# Mutational analysis of a minibinder against peptidyl-tRNA hydrolase

The target was a eukaryotic peptidyl-tRNA hydrolase, with the sequence: MSASLGLVQYVVVRSDLIAKHGWNVGSLVAQACHACTAAMHRYKDSDDTISYLNDTDHMHKVILGIDGEDKIRDLASLLQSKNVDHYAWLEQPENIITAIATRPYVKEEIKKNFAGLKLLK

The starting minibinder had the sequence: GEFDDEEIEELLEAADQGLAAVDAAAQRIARRRGLDEEADLYYSPDEEDDNAIVKLPDGAELIVYRSVFV

The predicted pose of the binder on its target:
């Protein structure tokens, strides 16, 4: 259902937190989970969110990395300017944005906003 | 920089197996070239497909055709 409709959720994480700031994988993964959960809650009434959740066995996400606080803040600003529904997760006590997740969208509607970001490995 | 024919074939064969295979192939190529830094993969969507760009630290790039879903 969600896969056949082409629905995906984009998730962008501060992958530099591991490489440059000593974060472990579990801490970074938690950030992605926070952003995703918050986005799904904020946009729970969206038709695409409802459709995505009606087929939870076939959920698709595109997970990407970004280096630097300034770059992820620039991405959040771009998504806001394009009216792309998202949640930028602000982690405490550091008070930094660590991850952004969109609500589910038909991929073609928003994919170009994410071109050039790193694929995580 | 450029990938040579053997390297291109290695990356294209890896693309049929998935992004993890592409990453492993890229790192093997980087090591064979004696590069100290890791290769990176970048998201490069077009109208029809999700492509990845493989980029070596010395500037060699190749677009590989592979779905980026997880």
């Amino acid at each position: 259902m969600s896969a056949s409709l082409g629905l995906v959720q984009y998730v962008v994480v501060r992958s530099d937190l591991i490489a440059k700031h000593g974060w472990n994988v579990g801490s970074l993964v938690a950030q992605a989970c926070h952003a995703c959960t918050a986005a799904m809650h904020r946009y729970k009434d969206s038709d695409d969110t409802i459709s995505y959740l009606n087929d939870t066995d076939h959920m698709h996400k595109v997970i990407l990395g970004i280096d630097g606080e300034d770059k992820i803040r620039d991405l959040a600003s771009l998504l806001q300017s394009k009216n792309v529904d998202h949640y930028a997760w602000l982690e405490q006590p550091e008070n930094i944005i660590t991850a952004i997740a969109t609500r589910p969208y038909v991929k073609e509607e928003i994919k170009k906003n994410f071109a050039g970001l790193k694929l995580l490995k | 920089g450029e990938f040579d024919d053997e390297e291109i074939e290695e990356l294209l064969e890896a693309a049929d197996q998935g992004l993890a295979a592409v990453d492993a192939a890229a790192q093997r190529i980087a090591r064979r070239r004696g590069l100290d830094e890791e290769a990176d993969l970048y998201y490069s969507p077009d109208e029809e497909d999700d492509n990845a760009i493989v980029k070596l630290p010395d500037g060699a790039e190749l677009i590989v055709y592979r779905s980026v879903f997880v």

The structures and binding effects described here, however plausible, were computed rather than measured.

## The first strand and its neighbours

The first candidate changed binder glutamate 38 to aspartate, leucine 41 to serine and alanine 52 to glycine. Were these mutations adopted, the target was predicted to be held about equally tightly, so the starting design remained the incumbent. In the binder's first strand, Ser41 kept the backbone hydrogen bond and packing with target Leu119, which position 52 only grazed before and after. The shorter Asp38 lost a salt bridge to target Lys121, and binder Tyr43 stopped packing against Leu119, at no evident net cost.

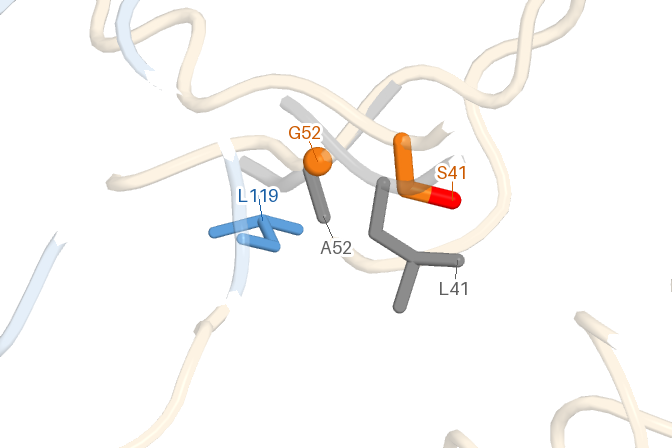
Leucine 41 to serine and alanine 52 to glycine beside target Leu119, with old side chains gray, new ones orange and target residues blue. These views use one predicted model apiece and draw its polar contacts as dashes; only those that persist from model to model count as bonds in the text.

Binding was next evaluated for tyrosine 43 to asparagine, aspartate 50 to threonine and phenylalanine 69 to tyrosine, which together hurt predicted binding severely. In the incumbent, Tyr43 hydrogen-bonded to target Tyr10, nestled against Tyr10, Leu64, Phe114 and Leu119, and paired its backbone with Gly116 and Leu117. Binder Asp50 formed a salt bridge with target Lys107, while Phe69 lay against target Val8, His60 and Lys107. The candidate could not be placed reliably, and no single mutation could be blamed.

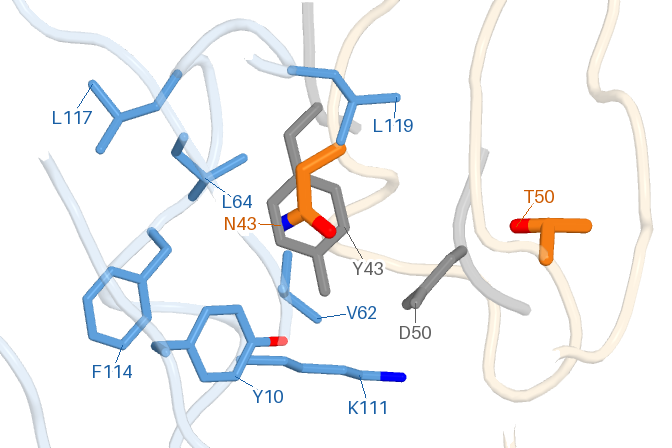
Tyrosine 43 to asparagine and aspartate 50 to threonine, with target residues including Tyr10, Leu64 and Phe114.

Following mutation of glutamine 27 to phenylalanine, aspartate 46 to arginine and aspartate 50 to asparagine, the binder was expected to bind far less tightly. Gln27 had only brushed target Lys121, whereas Asp46 had made a backbone hydrogen bond to target Lys111. No dependable complex emerged, but removing acids and adding arginine near target Lys107 and Lys111 plausibly spoiled the charge match.

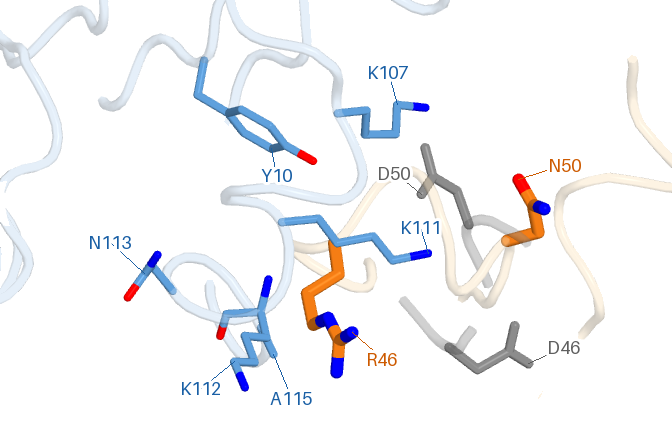
Aspartate 50 to asparagine and aspartate 46 to arginine, overlaid on the incumbent's pose, with target residues including Lys107 and Lys111.

The lone mutation of aspartate 50 to tryptophan compromised predicted affinity. This second-strand position gave up its salt bridge with target Lys107 for a glancing contact with Leu119. The links from binder Glu38 to target Lys121 and from binder Glu47 to target Lys111 also disappeared. A large neutral ring was apparently a poor substitute for a carboxylate facing lysine.

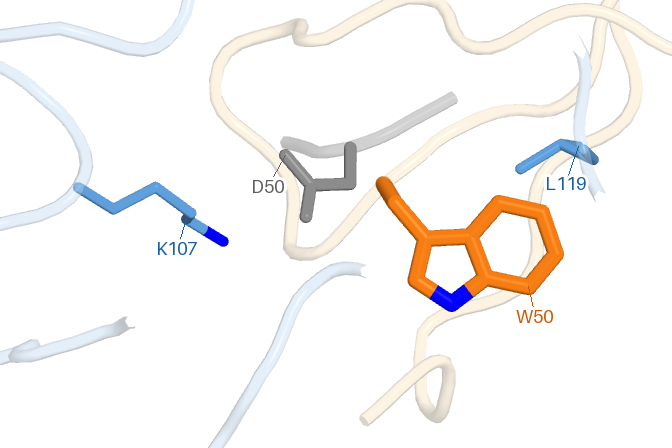
Aspartate 50 to tryptophan, with target Lys107 and Leu119.

## The loops and the target's lysines

Were alanine 39 changed to proline, the target was predicted to be held more tightly, and this candidate became the incumbent. Sitting in the loop before the first strand, Pro39 preserved alanine's backbone hydrogen bond to target Lys121. Binder Leu41 gained packing against Lys121, and binder Val70 against target Val62, although binder Asp40 lost its salt bridge to Lys121. Proline restricts the backbone and may have steadied the entry into the strand.

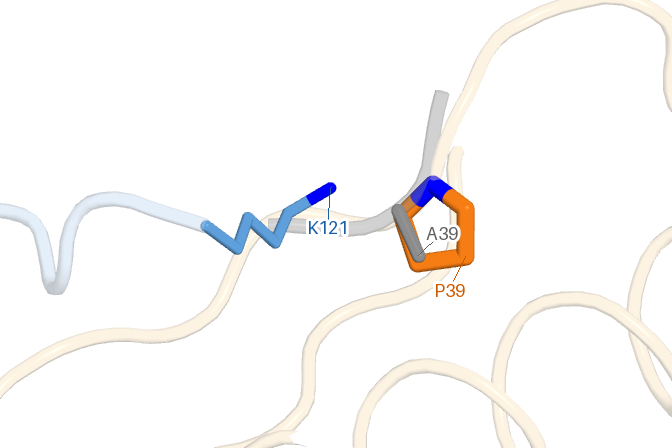
Alanine 39 to proline, with target Lys121.

On this Pro39 background, binding was evaluated for phenylalanine 69 to histidine, which hurt the computed affinity. Phe69, in the binder's C-terminal tail, had no persistent contact in the new incumbent. Histidine packed against and hydrogen-bonded to target His60, and neighbouring tail residues gained contacts, but binder Leu41 parted from target Lys121. Added tail contacts thus did not guarantee a better design.

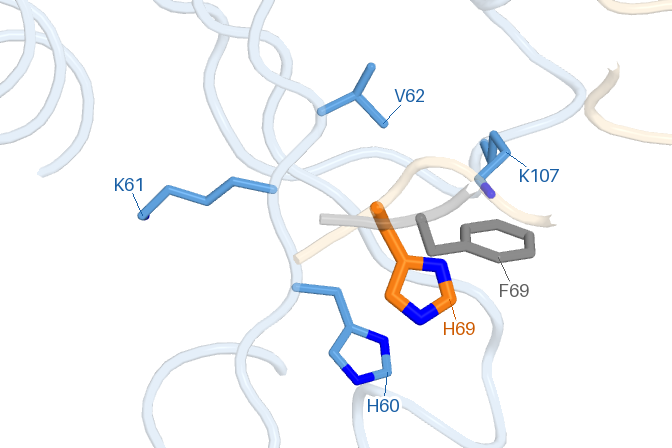
Phenylalanine 69 to histidine, with target His60, Lys61, Val62 and Lys107.

Following mutation of proline 45 to glutamine, the binder was predicted to bind much less tightly. Pro45, in the first strand, had rested against target Lys111 and Ala115, and without it no trustworthy binding geometry was found. A flexible, polar glutamine probably supplied neither the compact nonpolar surface nor the backbone restraint of the ring.

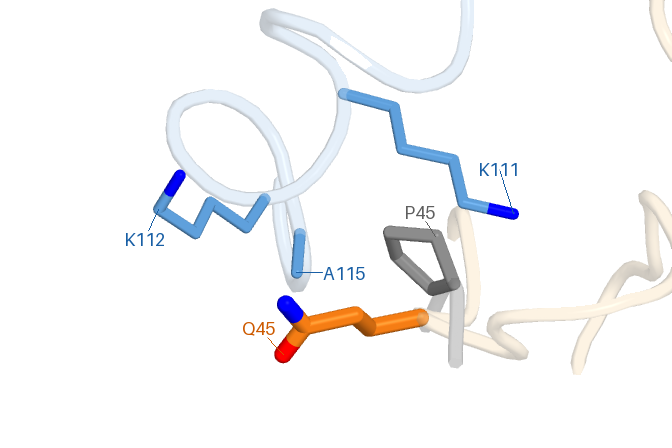
Proline 45 to glutamine, with target Lys111, Lys112 and Ala115.

The glutamate 48 to arginine mutation reduced modelled affinity. Both residues only skimmed target Lys111 from their loop, while binder Val70 exchanged packing against target Val62 for a backbone hydrogen bond with Lys61. These contacts did not explain the decline, although reversing a charge near lysine could have caused longer-range repulsion.

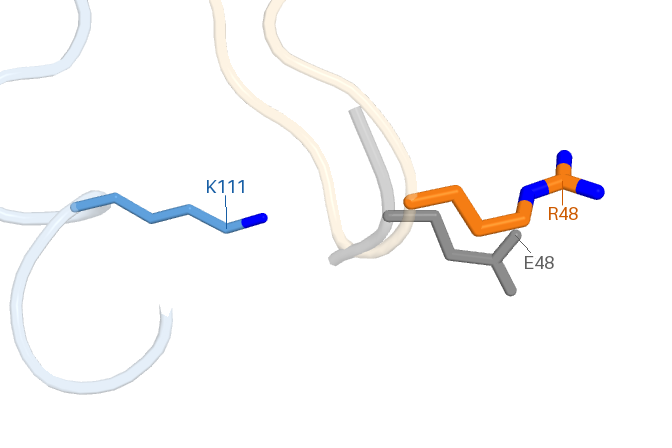
Glutamate 48 to arginine, with target Lys111.

Were aspartate 50 changed to tyrosine, the target was expected to be held more weakly. The salt bridge to target Lys107 dwindled to a marginal contact, and binder Glu47 lost its backbone hydrogen bond to target Lys111. New packing by binder Val68 and Phe69 did not compensate. As with tryptophan, the result suggested that this position was better served by a small acid.

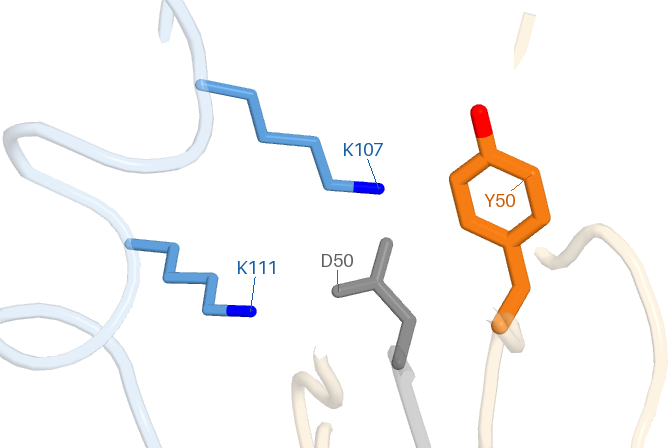
Aspartate 50 to tyrosine, with target Lys107 and Lys111.

Binding was then evaluated for aspartate 36 to lysine, glutamate 48 to aspartate and phenylalanine 69 to threonine, which together neither helped nor hurt appreciably in the prediction. Loop position 36 still lacked a stable contact, and Asp48 remained an acid at the fringe of target Lys111. Thr69 lay against target His60 and hydrogen-bonded to Lys107, but binder Glu38 and Leu41 lost contacts with target Lys121. Gains and losses may have cancelled, and the incumbent was retained.

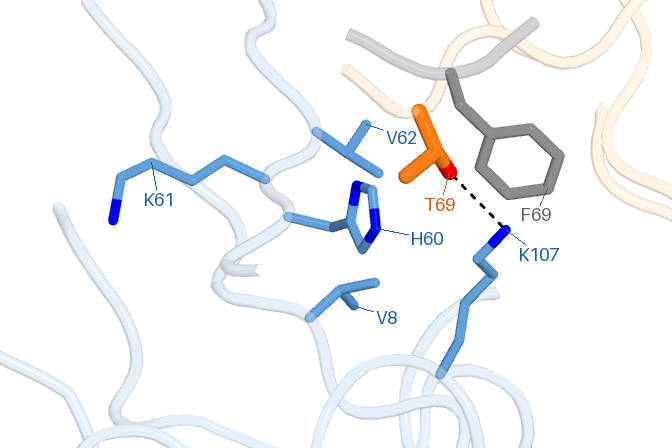
Phenylalanine 69 to threonine, with target residues including His60 and Lys107.

## The hydrophobic patch and its borders

Following mutation of tyrosine 43 to glutamate, the binder was predicted to bind far less tightly. No reliable complex was obtained, and here the effect belonged to position 43 alone. Tyrosine had offered a broad ring to target Tyr10, Leu64, Phe114 and Leu119, a largely nonpolar patch where burying a carboxylate would probably be costly.

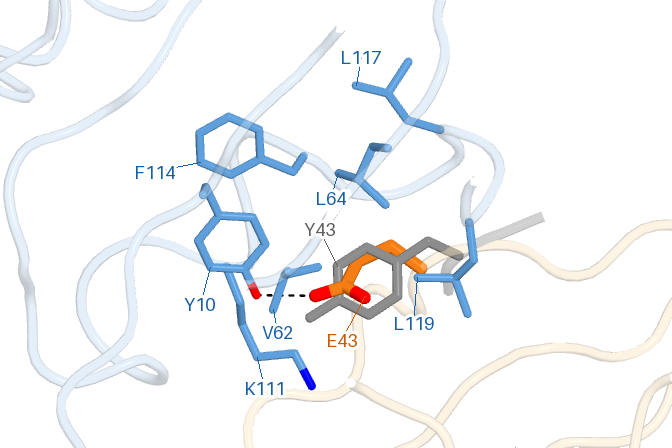
Tyrosine 43 to glutamate, with target residues including Tyr10, Leu64, Phe114 and Leu119.

The combined mutations of tyrosine 43 to isoleucine, proline 45 to tryptophan and phenylalanine 69 to glutamate severely compromised predicted affinity. The binder's placement became uncertain. Although isoleucine and tryptophan are hydrophobic, they presumably could not reproduce the fit of Tyr43 against target Tyr10 or of Pro45 against target Ala115. The individual contributions could not be separated.

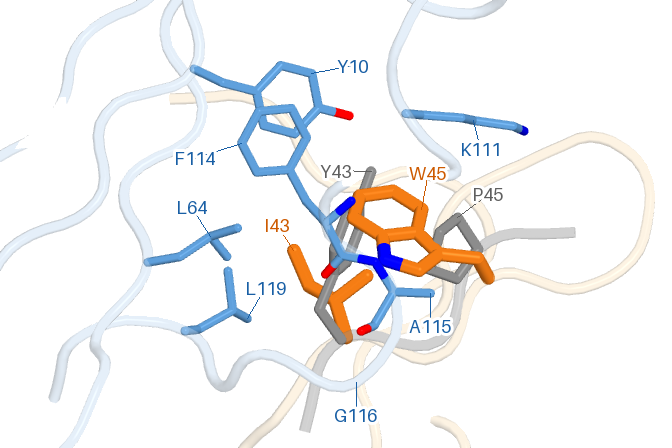
Tyrosine 43 to isoleucine and proline 45 to tryptophan, with target residues including Tyr10, Lys111 and Ala115.

Were leucine 19 changed to valine, leucine 41 to tryptophan and tyrosine 43 to valine, the target was predicted to be held far more weakly. Leu19, from the second helix, had joined Leu41 and Tyr43 around target Leu119. Reshaping them together may have dismantled that cluster, but the model was too uncertain to show new contacts.

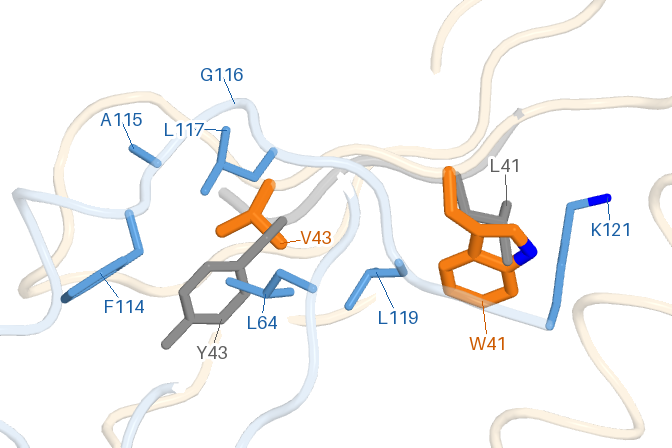
Tyrosine 43 to valine and leucine 41 to tryptophan, overlaid on the incumbent's pose, with target residues including Phe114, Leu119 and Lys121.

Binding was also evaluated for phenylalanine 69 to tryptophan, which hurt predicted affinity. Trp69 reached target His60, binder Val68 met target Leu119, and binder Val70 traded packing against target Val62 for backbone pairing with Lys61. As with histidine, binder Leu41 lost target Lys121. That loss had also occurred in the neutral candidate containing Thr69, so it was at most a partial explanation.

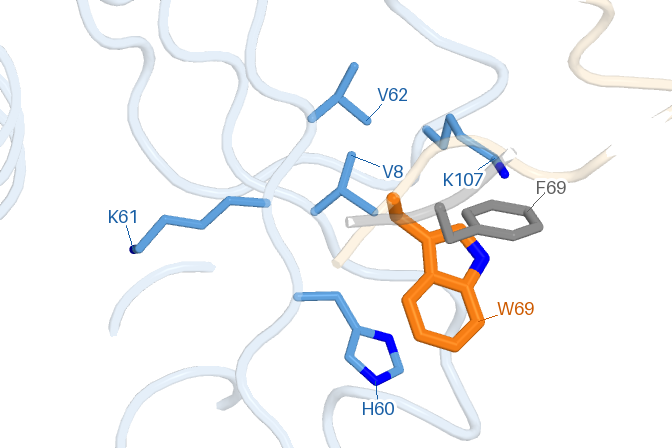
Phenylalanine 69 to tryptophan, with target residues including His60, Lys61 and Val62.

Following mutation of leucine 19 to isoleucine, leucine 41 to threonine and tyrosine 43 to glutamate, much weaker binding was expected. The side chains surrounding target Leu119 were again replaced, and no credible arrangement was found. Glu43 alone had already caused a large decline, so little could be inferred about the other mutations.

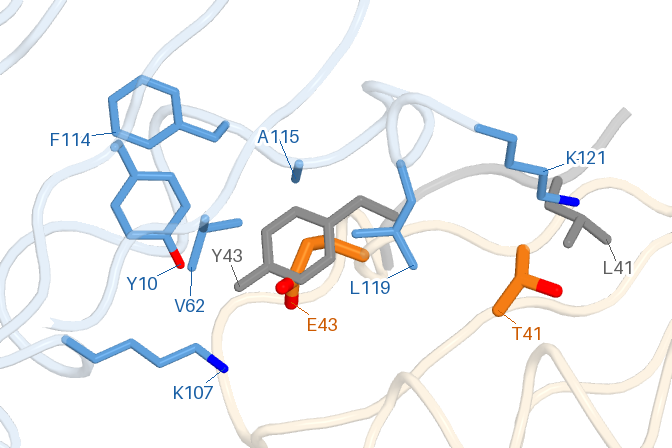
Tyrosine 43 to glutamate and leucine 41 to threonine, with target residues including Tyr10, Phe114 and Leu119.

The aspartate 23 to glutamate mutation lowered computed affinity. From the second helix, Glu23 still touched target Lys121 but lacked aspartate's salt bridge, and binder Glu38 and Leu41 also lost their contacts with that lysine. Because the charge was unchanged, the extra methylene probably put the carboxylate out of position.

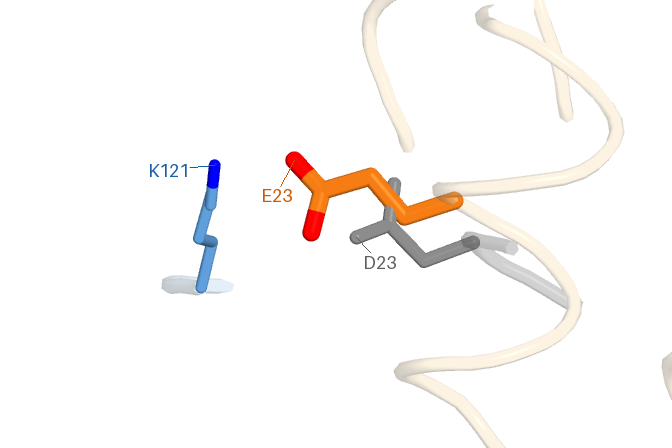
Aspartate 23 to glutamate, with target Lys121.

Were leucine 41 changed to phenylalanine, tyrosine 43 to aspartate and alanine 52 to valine, a far weaker hold on the target was predicted. The candidate had no well-defined position on the target. Larger residues at 41 and 52 might have crowded target Leu119, but the loss of the Tyr43 ring offered a simpler reading, consistent with every other replacement there.

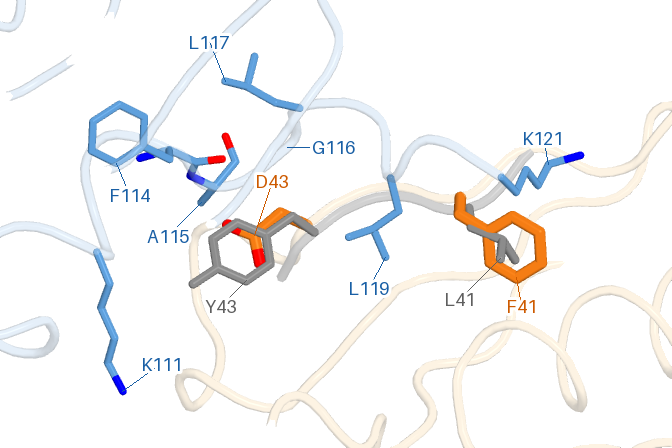
Tyrosine 43 to aspartate and leucine 41 to phenylalanine, overlaid on the incumbent's pose, with target residues including Phe114, Leu119 and Lys121.

## The C-terminal tail and the periphery

The mutations of arginine 66 to valine, serine 67 to asparagine and phenylalanine 69 to threonine together boosted predicted affinity, and joined Pro39 in a new incumbent. Positions 66 and 67 had no lasting target contact before or after. Thr69 settled against target His60 and hydrogen-bonded to Lys107, while binder Val68 packed against target Val62 and Leu119. Binder Val70 left Val62 and paired its backbone with target Lys61.

Unlike the earlier Thr69 candidate, this one kept the contacts around target Lys121. The new residues at 66 and 67 may have helped arrange the tail, but the gain could be credited only to the set.

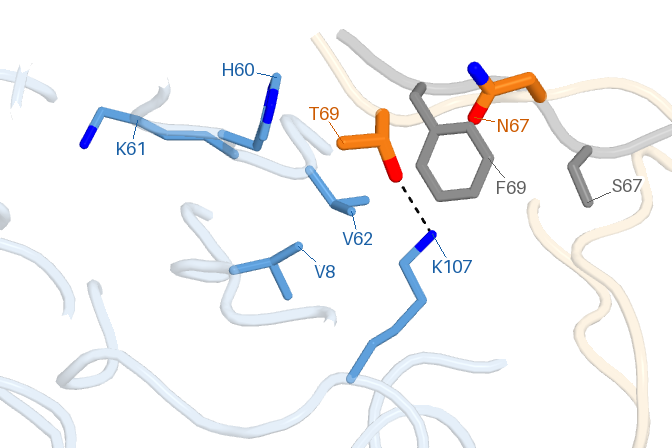
Phenylalanine 69 to threonine and serine 67 to asparagine, with target residues including His60, Lys61, Val62 and Lys107.

Against this incumbent, binding was evaluated for leucine 12 to glutamate, glutamine 17 to arginine and glutamate 61 to threonine, which left predicted binding about the same. These positions, in the binder's first helix and third strand, made no sustained target contact in either form, which probably explained their tolerance. The mutations were not carried forward.

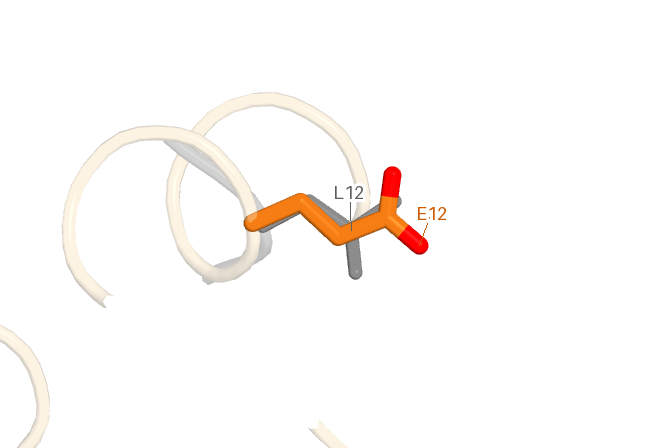
Leucine 12 to glutamate, with no target residue near enough to be drawn.

## The interface as a whole

The best design combined alanine 39 to proline, arginine 66 to valine, serine 67 to asparagine and phenylalanine 69 to threonine. Its interface was modelled with confidence, and it was predicted to bind far better than the starting design.

Its sequence was: GEFDDEEIEELLEAADQGLAAVDAAAQRIARRRGLDEEPDLYYSPDEEDDNAIVKLPDGAELIVYVNVTV

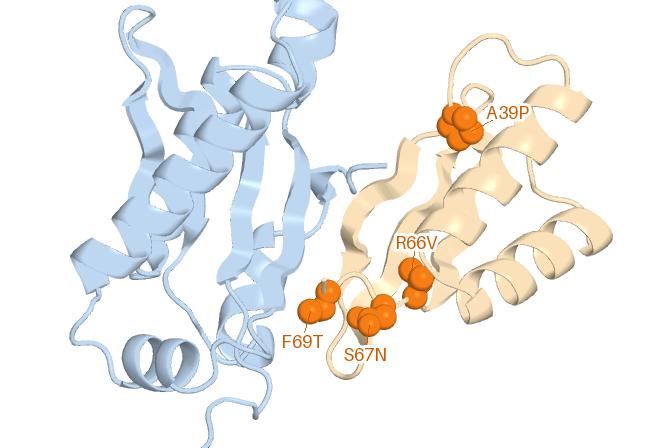
The whole final complex, with the target pale blue, the binder pale orange and the side chains that differ from the start as orange spheres.

The predictions favored a binder strand that paired its backbone with target Gly116, Leu117 and Leu119, presenting tyrosine at 43 to the hydrophobic patch and a compact proline at 45 to target Lys111 and Ala115. Binder Leu19, Leu41 and Val68 added nonpolar packing around Leu119, although serine at 41 was tolerated in one combination. Short acids at binder positions 23 and 50 suited target Lys121 and Lys107, respectively, and proline was preferred to alanine at 39. In the tail, the small, hydroxyl-bearing Thr69 was favored when accompanied by Val66 and Asn67.

The predictions argued against nonaromatic residues at 43, replacing Pro45, lengthening Asp23, and placing aromatic rings at 50, arginine at 48, or histidine or tryptophan at 69. They favored new tail contacts only in designs that also kept Leu41 packed against target Lys121.